Mutating an antibody Fv against a Cytophagales FG-GAP repeat protein

The target, an FG-GAP repeat protein from Cytophagales (unprefixed residues): MKFHFHFIYFLFLIFLLSNCQNKEKDTFYTTLKDKQEIGIRLIKKKSKKHKHNFVIQTFLKKDTSIILDEWKLPYDIYNFDVADADNDGQDDIWVGVIKETRFDKHMKKRLFLFKIIEGKIRPLWLGSRLSKPLVNFLPAYLIDSLDKTNKKCIIKTIEQEKNGTFLVANYRWKRFGVEFINYEIRETDSLTASKLLIGKP

The starting Fv (heavy chain H: and light chain L:, each numbered sequentially): VH: QVQLQESGPGLVAPSQSLSITCTVSGFFNSNIIINWVRQPPGKGLEWLGMIDSEGDKIYNSALKSRLSISKDNSKSQVFLKMNSLHTDDTARYYCAREQLLSLAYWGQGTTVTVSS VL: DIVLTQSPASLSASVGETVTITCRASGNIDDVLAWYQQKQGKSPQLLVYYAKFLQDGVPSRFSGSGSGTQYSLKINSLQPDDFGSYYCQHGDDSSATFGGGTKLEIK

The predicted pose of the binder on its target:
Amino acid sequence: MKFHFHFIYFLFLIFLLSNCQNKEKDTFYTTLKDKQEIGIRLIKKKSKKHKHNFVIQTFLKKDTSIILDEWKLPYDIYNFDVADADNDGQDDIWVGVIKETRFDKHMKKRLFLFKIIEGKIRPLWLGSRLSKPLVNFLPAYLIDSLDKTNKKCIIKTIEQEKNGTFLVANYRWKRFGVEFINYEIRETDSLTASKLLIGKP
Amino acid sequence: QVQLQESGPGLVAPSQSLSITCTVSGFFNSNIIINWVRQPPGKGLEWLGMIDSEGDKIYNSALKSRLSISKDNSKSQVFLKMNSLHTDDTARYYCAREQLLSLAYWGQGTTVTVSS
Amino acid sequence: DIVLTQSPASLSASVGETVTITCRASGNIDDVLAWYQQKQGKSPQLLVYYAKFLQDGVPSRFSGSGSGTQYSLKINSLQPDDFGSYYCQHGDDSSATFGGGTKLEIK
Repeated sequence: MKFHFHFIYFLFLIFLLSNCQNKEKDTFYTTLKDKQEIGIRLIKKKSKKHKHNFVIQTFLKKDTSIILDEWKLPYDIYNFDVADADNDGQDDIWVGVIKETRFDKHMKKRLFLFKIIEGKIRPLWLGSRLSKPLVNFLPAYLIDSLDKTNKKCIIKTIEQEKNGTFLVANYRWKRFGVEFINYEIRETDSLTASKLLIGKP
Repeated sequence: QVQLQESGPGLVAPSQSLSITCTVSGFFNSNIIINWVRQPPGKGLEWLGMIDSEGDKIYNSALKSRLSISKDNSKSQVFLKMNSLHTDDTARYYCAREQLLSLAYWGQGTTVTVSS
Repeated sequence: DIVLTQSPASLSASVGETVTITCRASGNIDDVLAWYQQKQGKSPQLLVYYAKFLQDGVPSRFSGSGSGTQYSLKINSLQPDDFGSYYCQHGDDSSATFGGGTKLEIK
């Protein structure tokens, strides 16, 4: 059946393109306040005790065998990024985790934020849900129109509406957690939300 | 500077209800997480429940049927209500702000005595 | 439901000594453990969060350690102001529980 073959081939091509576009970085580099250059990497370790056993490592850029610190993440990981979440001049670690809650056996997506202090990993935000069920996030920037070097990192999210449609929301860090700024769009489809998340209007 | 202040009834009769207000000063936003803890005289700390950043509430399972937590973001206030009081509910009641899964800031507490 | 068992229930020590208080969890808590100090007649104060990080303003003579189900609070060079009760606490996004407490008395 020619129509069934072409349909399956078309779906396979879409799947391949989606997988290539969803490839995520597992290693980042940053400079500490003391000018030390370090790497930050996410490593999946095998464990018979856990279905998922990830570790965040900080390490010296000049010698990647020198581990500065580790943080264990016994969760499934759906996102990993590095950006200055609290705008203090030092890059932070952004981790998307999937964890079960004791009230609801369904796995929930969360955003974890970690600070890097003298190469050591320290929790910044191990927060619960934001506004609606989280789907994904990325760092984004508000850029001062009068001074392009003056930019502020914000948290941009895709979240799911009760009716199954999607929204895009913006949050900023404030002293004790993330603060809602606005919705960029509500009640939209997954493709439109994904384009807005990566910053393509 | 974060400060929390509990305000409660002091003395309450058994079988009645208590209501305690936690007023947060300094920095209050919609993602504040408040826990309630009590301490009977001469005894340890007992967690009562919490209200999270989205307004979801979680209660100590042993007390769940008698507890209610709510908040009013516009007034920077969080409320604890406990029904059907017993003399065993005599305690100092605290509100505490959660940060990084720990209770980083505590109010001074308010004593509630349940007696005839 | 996680149960925290603190030991010892009470402890006497002299100024200048080093003491260790332990907290055992009934199951793995993945370092999500806090330590509090409560002086007589005062509110509890956070000392240590996430097993090992000092809260701002806490002296460096305090330290937390442990993993899995076994955790400890260590106080080096005990000061007169350190006496009082100490509590461990586990909390996640769905519950919190406290240990039974340790009363530290200075000889």

All structures and outcomes here were computed, and none was tested by experiment.

The first mutant, H:Asn29His with H:Ile58Leu, was predicted to bind on par with the starting design. In CDR-H1, H:Asn29 had grazed Lys174 and Glu179, whereas histidine lay against Phe176 and Gly177. In CDR-H2, leucine kept the contact with Phe103 and added Arg102. These contacts brought no net benefit, and the starting design remained the current lead.

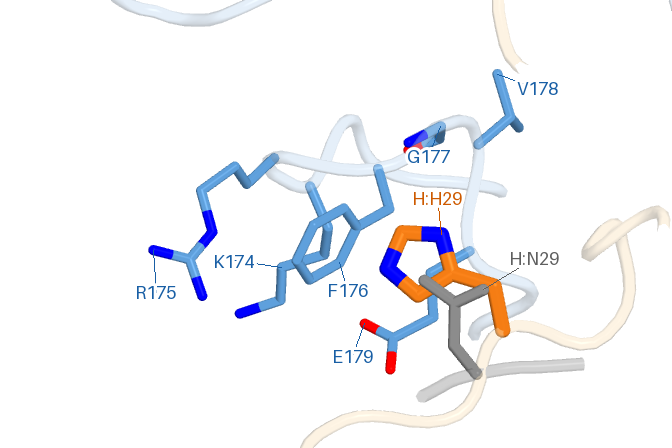
H:Asn29His beside target residues Lys174 to Glu179, with the old side chain gray, the new one orange and the target blue. These views use one predicted model apiece and draw its polar contacts as dashes; the text follows the consensus of the predictions, so the two can differ.

L:Ser94Leu presumably made the binder far inferior to the current lead. This CDR-L3 serine had rested against Arg102 and hydrogen-bonded to it through its own backbone. With leucine, no reliable complex was modelled, perhaps because the larger side chain lacked room.

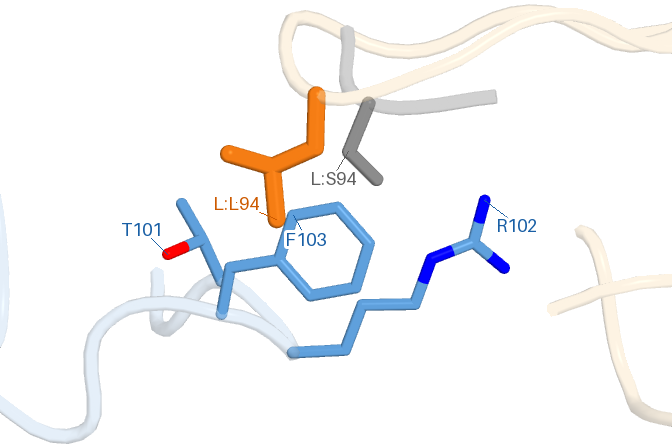
L:Ser94Leu near Thr101, Arg102 and Phe103.

Predicted binding under H:Asp52Ile with L:Ser95Thr was severely impaired, and the Fv could not be placed with confidence. H:Asp52 had only brushed Arg129, and L:Ser95 had no lasting target contact. Removing an acid near an arginine may have mattered, as may altered loop shape, but such sparse contacts did not explain the loss.

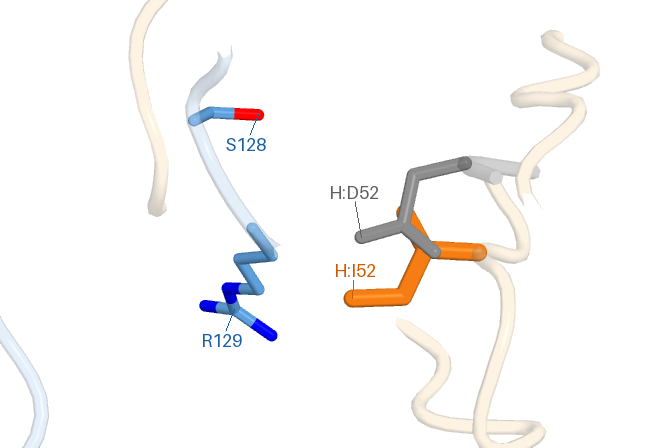
H:Asp52Ile near Ser128 and Arg129.

H:Asn31Thr with H:Arg97Leu was predicted to give a better binder, and the pair was kept. Threonine preserved the CDR-H1 hydrogen bond to the Val178 backbone and also nestled against that residue. In CDR-H3, leucine took over the contact with Phe176, plausibly suiting the ring and removing a positive charge near Lys174 and Arg175. L:Asp93 also gained contact with Thr101. Neither mutation could be credited alone.

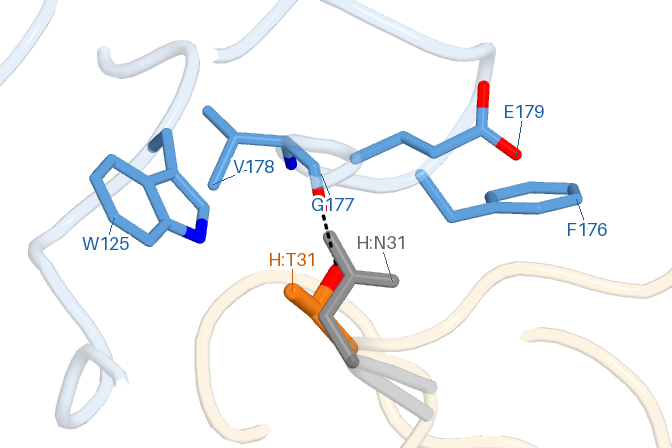
H:Asn31Thr among Trp125, Phe176, Gly177, Val178 and Glu179.

The L:Asp93Glu mutant looked like a wash in the predictions and was set aside. Aspartate had formed a salt bridge with Lys99 and touched Thr101 and Arg102. The longer glutamate kept Thr101 and paired with Arg110, suggesting that either basic partner could serve an acid here.

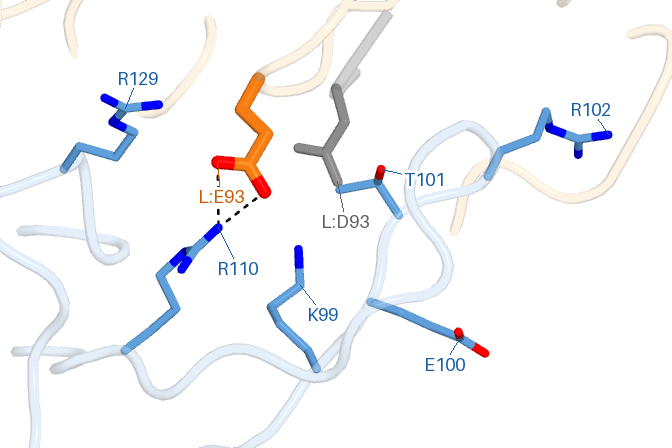
L:Asp93Glu near Lys99, Thr101, Arg102 and Arg110.

The mutant combining H:Leu100Gly and H:Tyr105Lys was expected to bind much more weakly than the current lead. H:Leu100 had covered Pro123, Leu124 and Trp125, while H:Tyr105 had leaned on Phe176. No dependable pose remained. Glycine removed one nonpolar contact surface and lysine replaced another with a charged chain, so either could have been responsible.

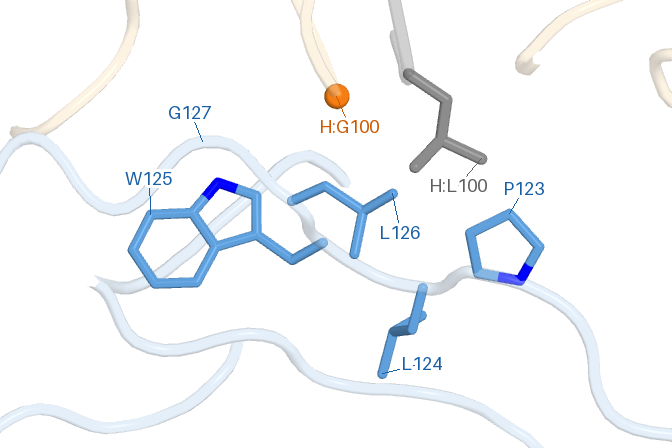
H:Leu100Gly beside Pro123, Leu124, Trp125 and Leu126.

L:Tyr50Ser, in CDR-L2, presumably left the binder far inferior, and its position on the target became uncertain. Tyrosine had spanned Trp71, Pro123 and Leu126. Serine retained a hydroxyl but probably could not replace the reach and broad surface of that side chain.

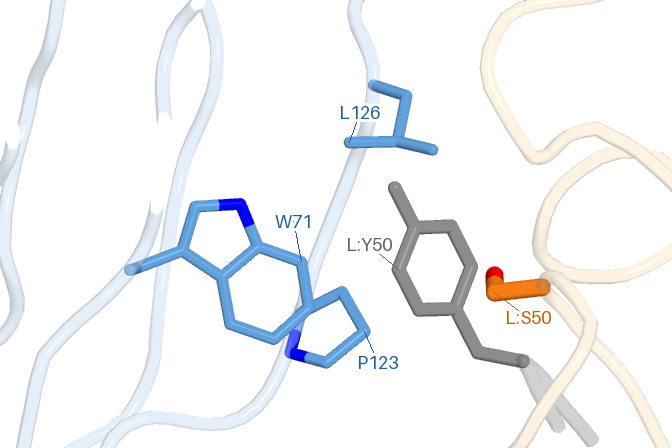
L:Tyr50Ser facing Trp71, Pro123 and Leu126.

With H:Asp56Ala and L:Phe53Tyr, predicted binding was preserved, and the current lead stood. Alanine gave up the Phe103 contact and the salt bridge to Arg129, which it now only skimmed. Tyrosine met Trp71, Arg122 and Pro123 just as phenylalanine had. The H:Thr31 hydrogen bond and the contact of L:Asp93 with Thr101 also disappeared. The salt bridge seemed dispensable, unless tyrosine compensated for its loss.

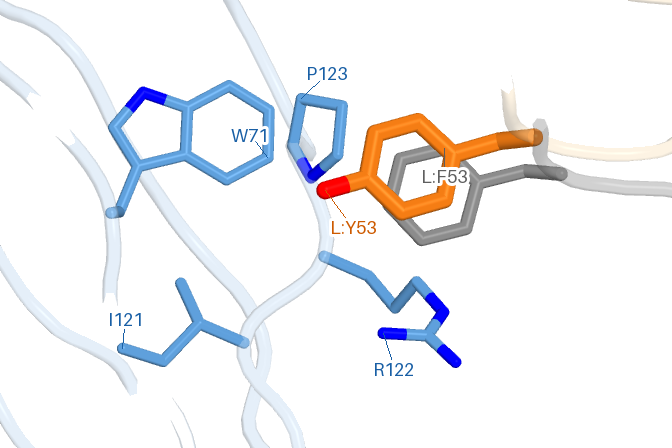
L:Phe53Tyr near Trp71, Arg122 and Pro123.

H:Asn29Asp with H:Leu97Asp was predicted to make a poorer binder. H:Asp29 settled against Lys174, where asparagine had made only glancing contacts. However, H:Asp97 scarcely reached Phe176, and H:Thr31 lost its hydrogen bond to Val178. A short, charged side chain was probably a poor substitute for leucine beside the ring, although that effect was not isolated.

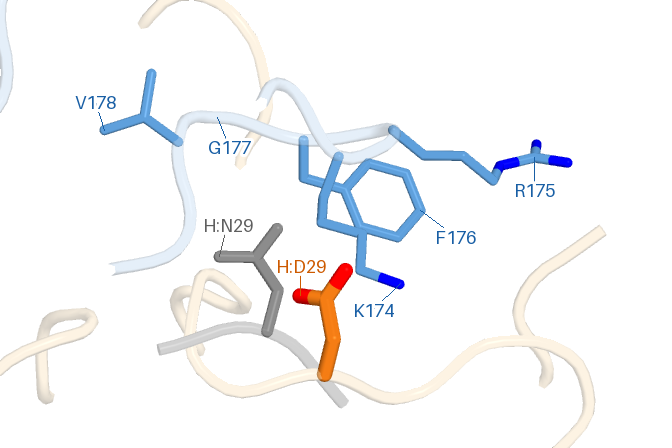
H:Asn29Asp beside Lys174, Arg175, Phe176, Gly177 and Val178.

The mutant carrying H:Leu97Arg and L:Tyr50Phe looked like a large step backward, with no trustworthy complex predicted. The replaced residues had contacted Phe176 and the Trp71, Pro123 and Leu126 patch, respectively. Because the starting design had accommodated H:Arg97, suspicion fell partly on the missing tyrosine hydroxyl. No hydrogen bond from it had been seen, however, and the contacts left the size of the loss unexplained.

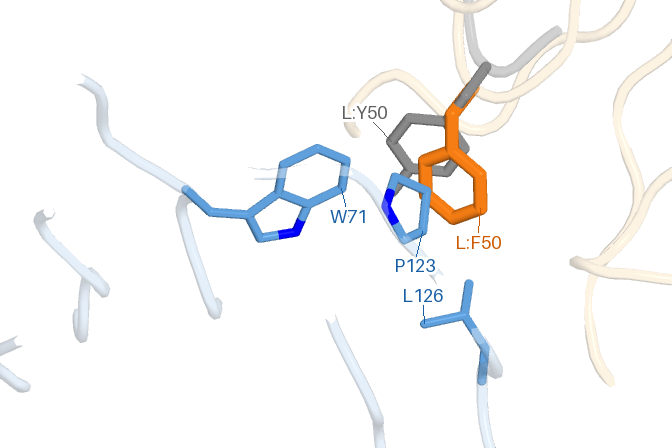
L:Tyr50Phe facing Trp71, Pro123 and Leu126.

Together, H:Glu98Asn, H:Leu100Arg and L:Asp93Asn were expected to weaken binding greatly. The Fv adopted a different pose, without the former salt bridges from H:Glu98 to Arg102 and from L:Asp93 to Lys99. Both asparagines instead hydrogen-bonded to the backbone around Arg175. H:Arg100 lay against Lys115, close to the like charge of Arg122, and away from the Pro123 to Trp125 stretch that leucine had covered. Removing acids and adding a base probably suited this arginine- and lysine-rich surface poorly.

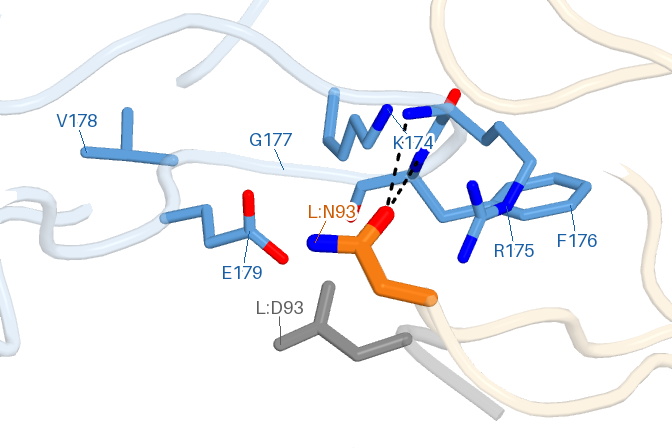
L:Asp93Asn near Lys174 to Glu179, with the old binder superimposed on the new pose.

H:Ile33Gly presumably made the binder inferior to the current lead. Isoleucine had touched Arg102 and Ser128 only lightly, and glycine made no persistent contact. So little contact was lost that the side chain may have mattered mainly by supporting CDR-H1, which glycine would leave more flexible.

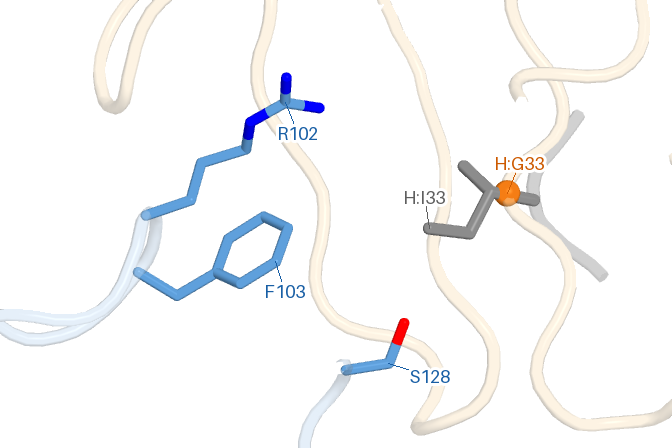
H:Ile33Gly near Arg102, Phe103 and Ser128.

Modelled binding under L:Tyr50Gly was badly impaired, and no credible pose emerged. Glycine offered no side chain to Trp71, Pro123 and Leu126. This echoed the serine mutant and strengthened the inference that the tyrosine anchored the light chain.

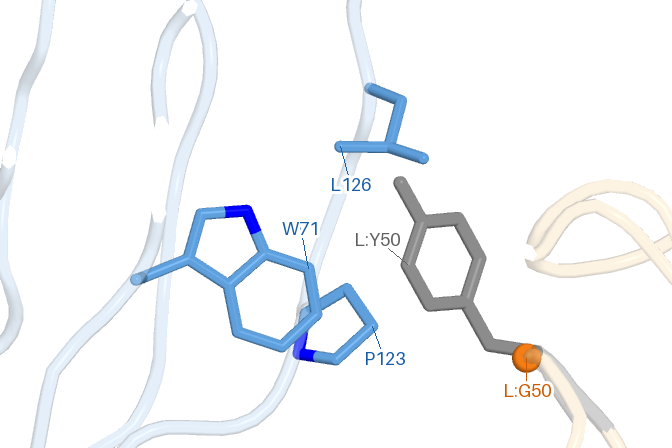
L:Tyr50Gly facing Trp71, Pro123 and Leu126, with the mutant superimposed on the earlier design's pose.

H:Ser53Thr was predicted to yield a better binder and was carried forward. In the current lead, this CDR-H2 serine had no stable target contact, and threonine just reached Arg129. Meanwhile, H:Thr31 gained contact with Gly177 but lost its hydrogen bond to Val178. These small shifts did not clearly explain the gain, though the branched side chain may have steadied the loop.

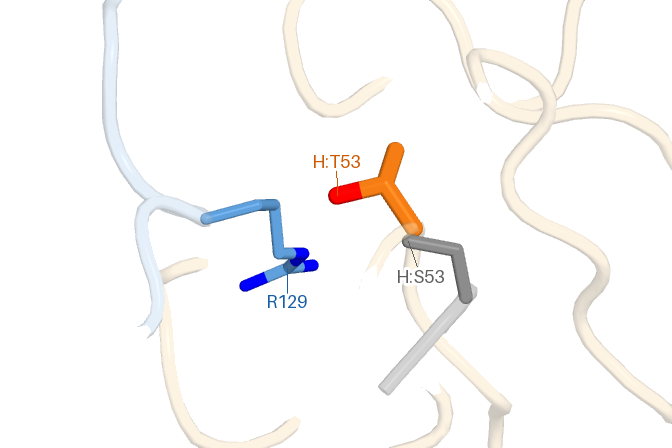
H:Ser53Thr near Arg129.

The H:Glu54Thr and L:Asp92Val mutant looked neutral in the predictions and was not retained. H:Glu54 had rested against Ser131, whereas threonine hydrogen-bonded to Arg129. The faint contact of L:Asp92 with Arg129 became an equally faint one between valine and Arg102, and H:Phe27 gained contact with Lys174. Neither acid appeared essential.

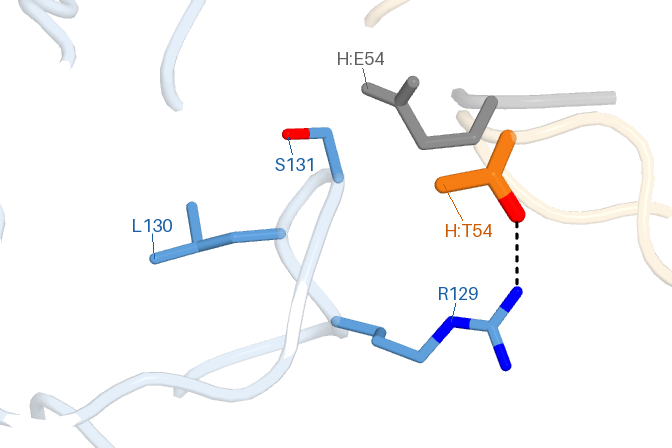
H:Glu54Thr beside Arg129, Leu130 and Ser131.

The combination of H:Glu54Leu, L:Phe53Leu and L:Ser94Gly was expected to bind more strongly and became the current lead. H:Leu54 traded the Ser131 contact for Arg129, whose long side chain offers hydrocarbon surface as well as charge. L:Leu53 still met Trp71, Arg122 and Pro123, so a ring seemed unnecessary there. L:Gly94 gave up the contact that serine had by then made with Phe103, but its tolerance fitted the idea of limited room. The gain could not be assigned to any one mutation.

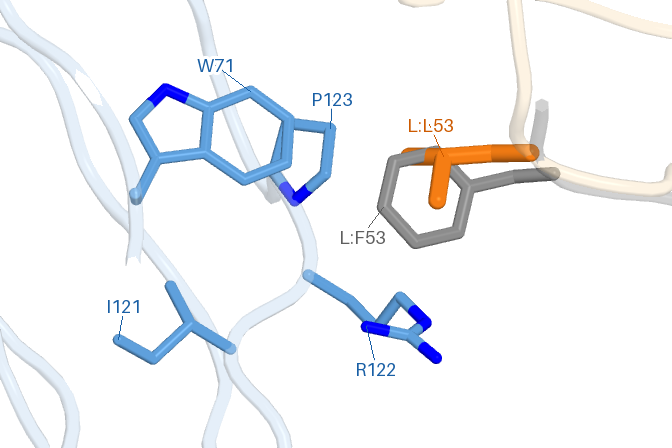
L:Phe53Leu near Trp71, Arg122 and Pro123.

Combining H:Phe27Thr, L:Leu53Asn and L:Asp93Gly presumably made the binder far inferior, and no convincing complex was found. H:Phe27 had lain along Lys174, Arg175 and Phe176, L:Leu53 had covered Trp71, Arg122 and Pro123, and L:Asp93 had formed a salt bridge with Arg110. Nonpolar surface and charge pairing were removed together, so their costs could not be separated.

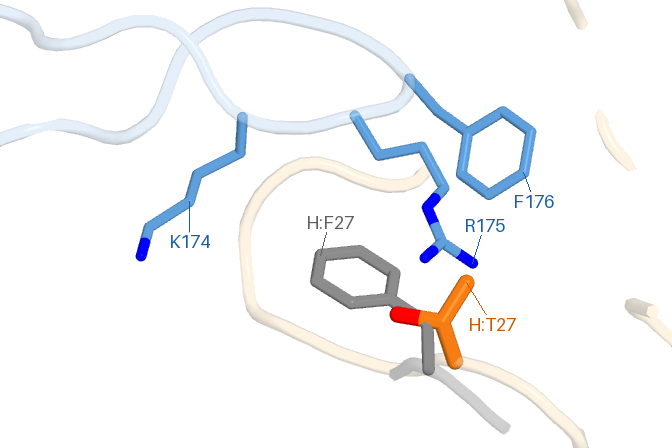
H:Phe27Thr beside Lys174, Arg175 and Phe176.

The best design therefore carried H:Asn31Thr, H:Ser53Thr, H:Glu54Leu, H:Arg97Leu, L:Phe53Leu and L:Ser94Gly. It was predicted to bind far better than the starting Fv, through a confidently modelled interface.

Its sequence was: VH: QVQLQESGPGLVAPSQSLSITCTVSGFFNSTIIINWVRQPPGKGLEWLGMIDTLGDKIYNSALKSRLSISKDNSKSQVFLKMNSLHTDDTARYYCALEQLLSLAYWGQGTTVTVSS VL: DIVLTQSPASLSASVGETVTITCRASGNIDDVLAWYQQKQGKSPQLLVYYAKLLQDGVPSRFSGSGSGTQYSLKINSLQPDDFGSYYCQHGDDGSATFGGGTKLEIK

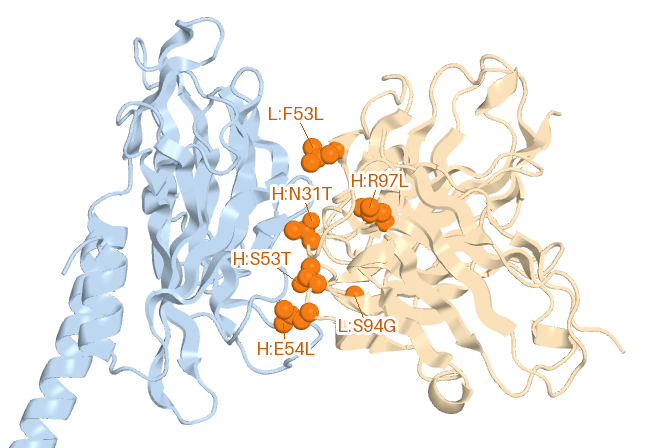
The whole final complex, with the target pale blue, the binder pale orange and side chains that differ from the start as orange spheres.

Overall, the predictions favored nonpolar cover for the target's exposed hydrophobic residues. Phe176 was surrounded by H:Val2, H:Phe27, H:Ile32, H:Leu97, H:Gln99 and H:Tyr105, with H:Thr31 hydrogen-bonding to the nearby backbone. H:Leu100 covered Pro123 through Leu126, assisted by H:Leu101. Trp71 and its neighbors called for tyrosine at L:50, where every replacement tried was part of a much poorer mutant, whereas L:53 accepted leucine, phenylalanine or tyrosine.

Around these patches, the predictions favored acids facing basic residues, especially aspartate or glutamate at L:93 near Lys99 and Arg110. H:Asp52 and H:Asp56 paired with Arg129 and L:Asp92 with Lys99, although the last two acids appeared replaceable. The best design also had threonine at H:53 and leucine at H:54, both near Arg129.

The predictions argued against bulk at L:94 and against removing the side chain at H:33 or L:50. With less certainty, because the mutations came in groups, they also disfavored aspartate at H:97, glycine or arginine at H:100, lysine at H:105, isoleucine at H:52, small polar residues at H:27 or L:53, and loss of the acid at H:98 or L:93.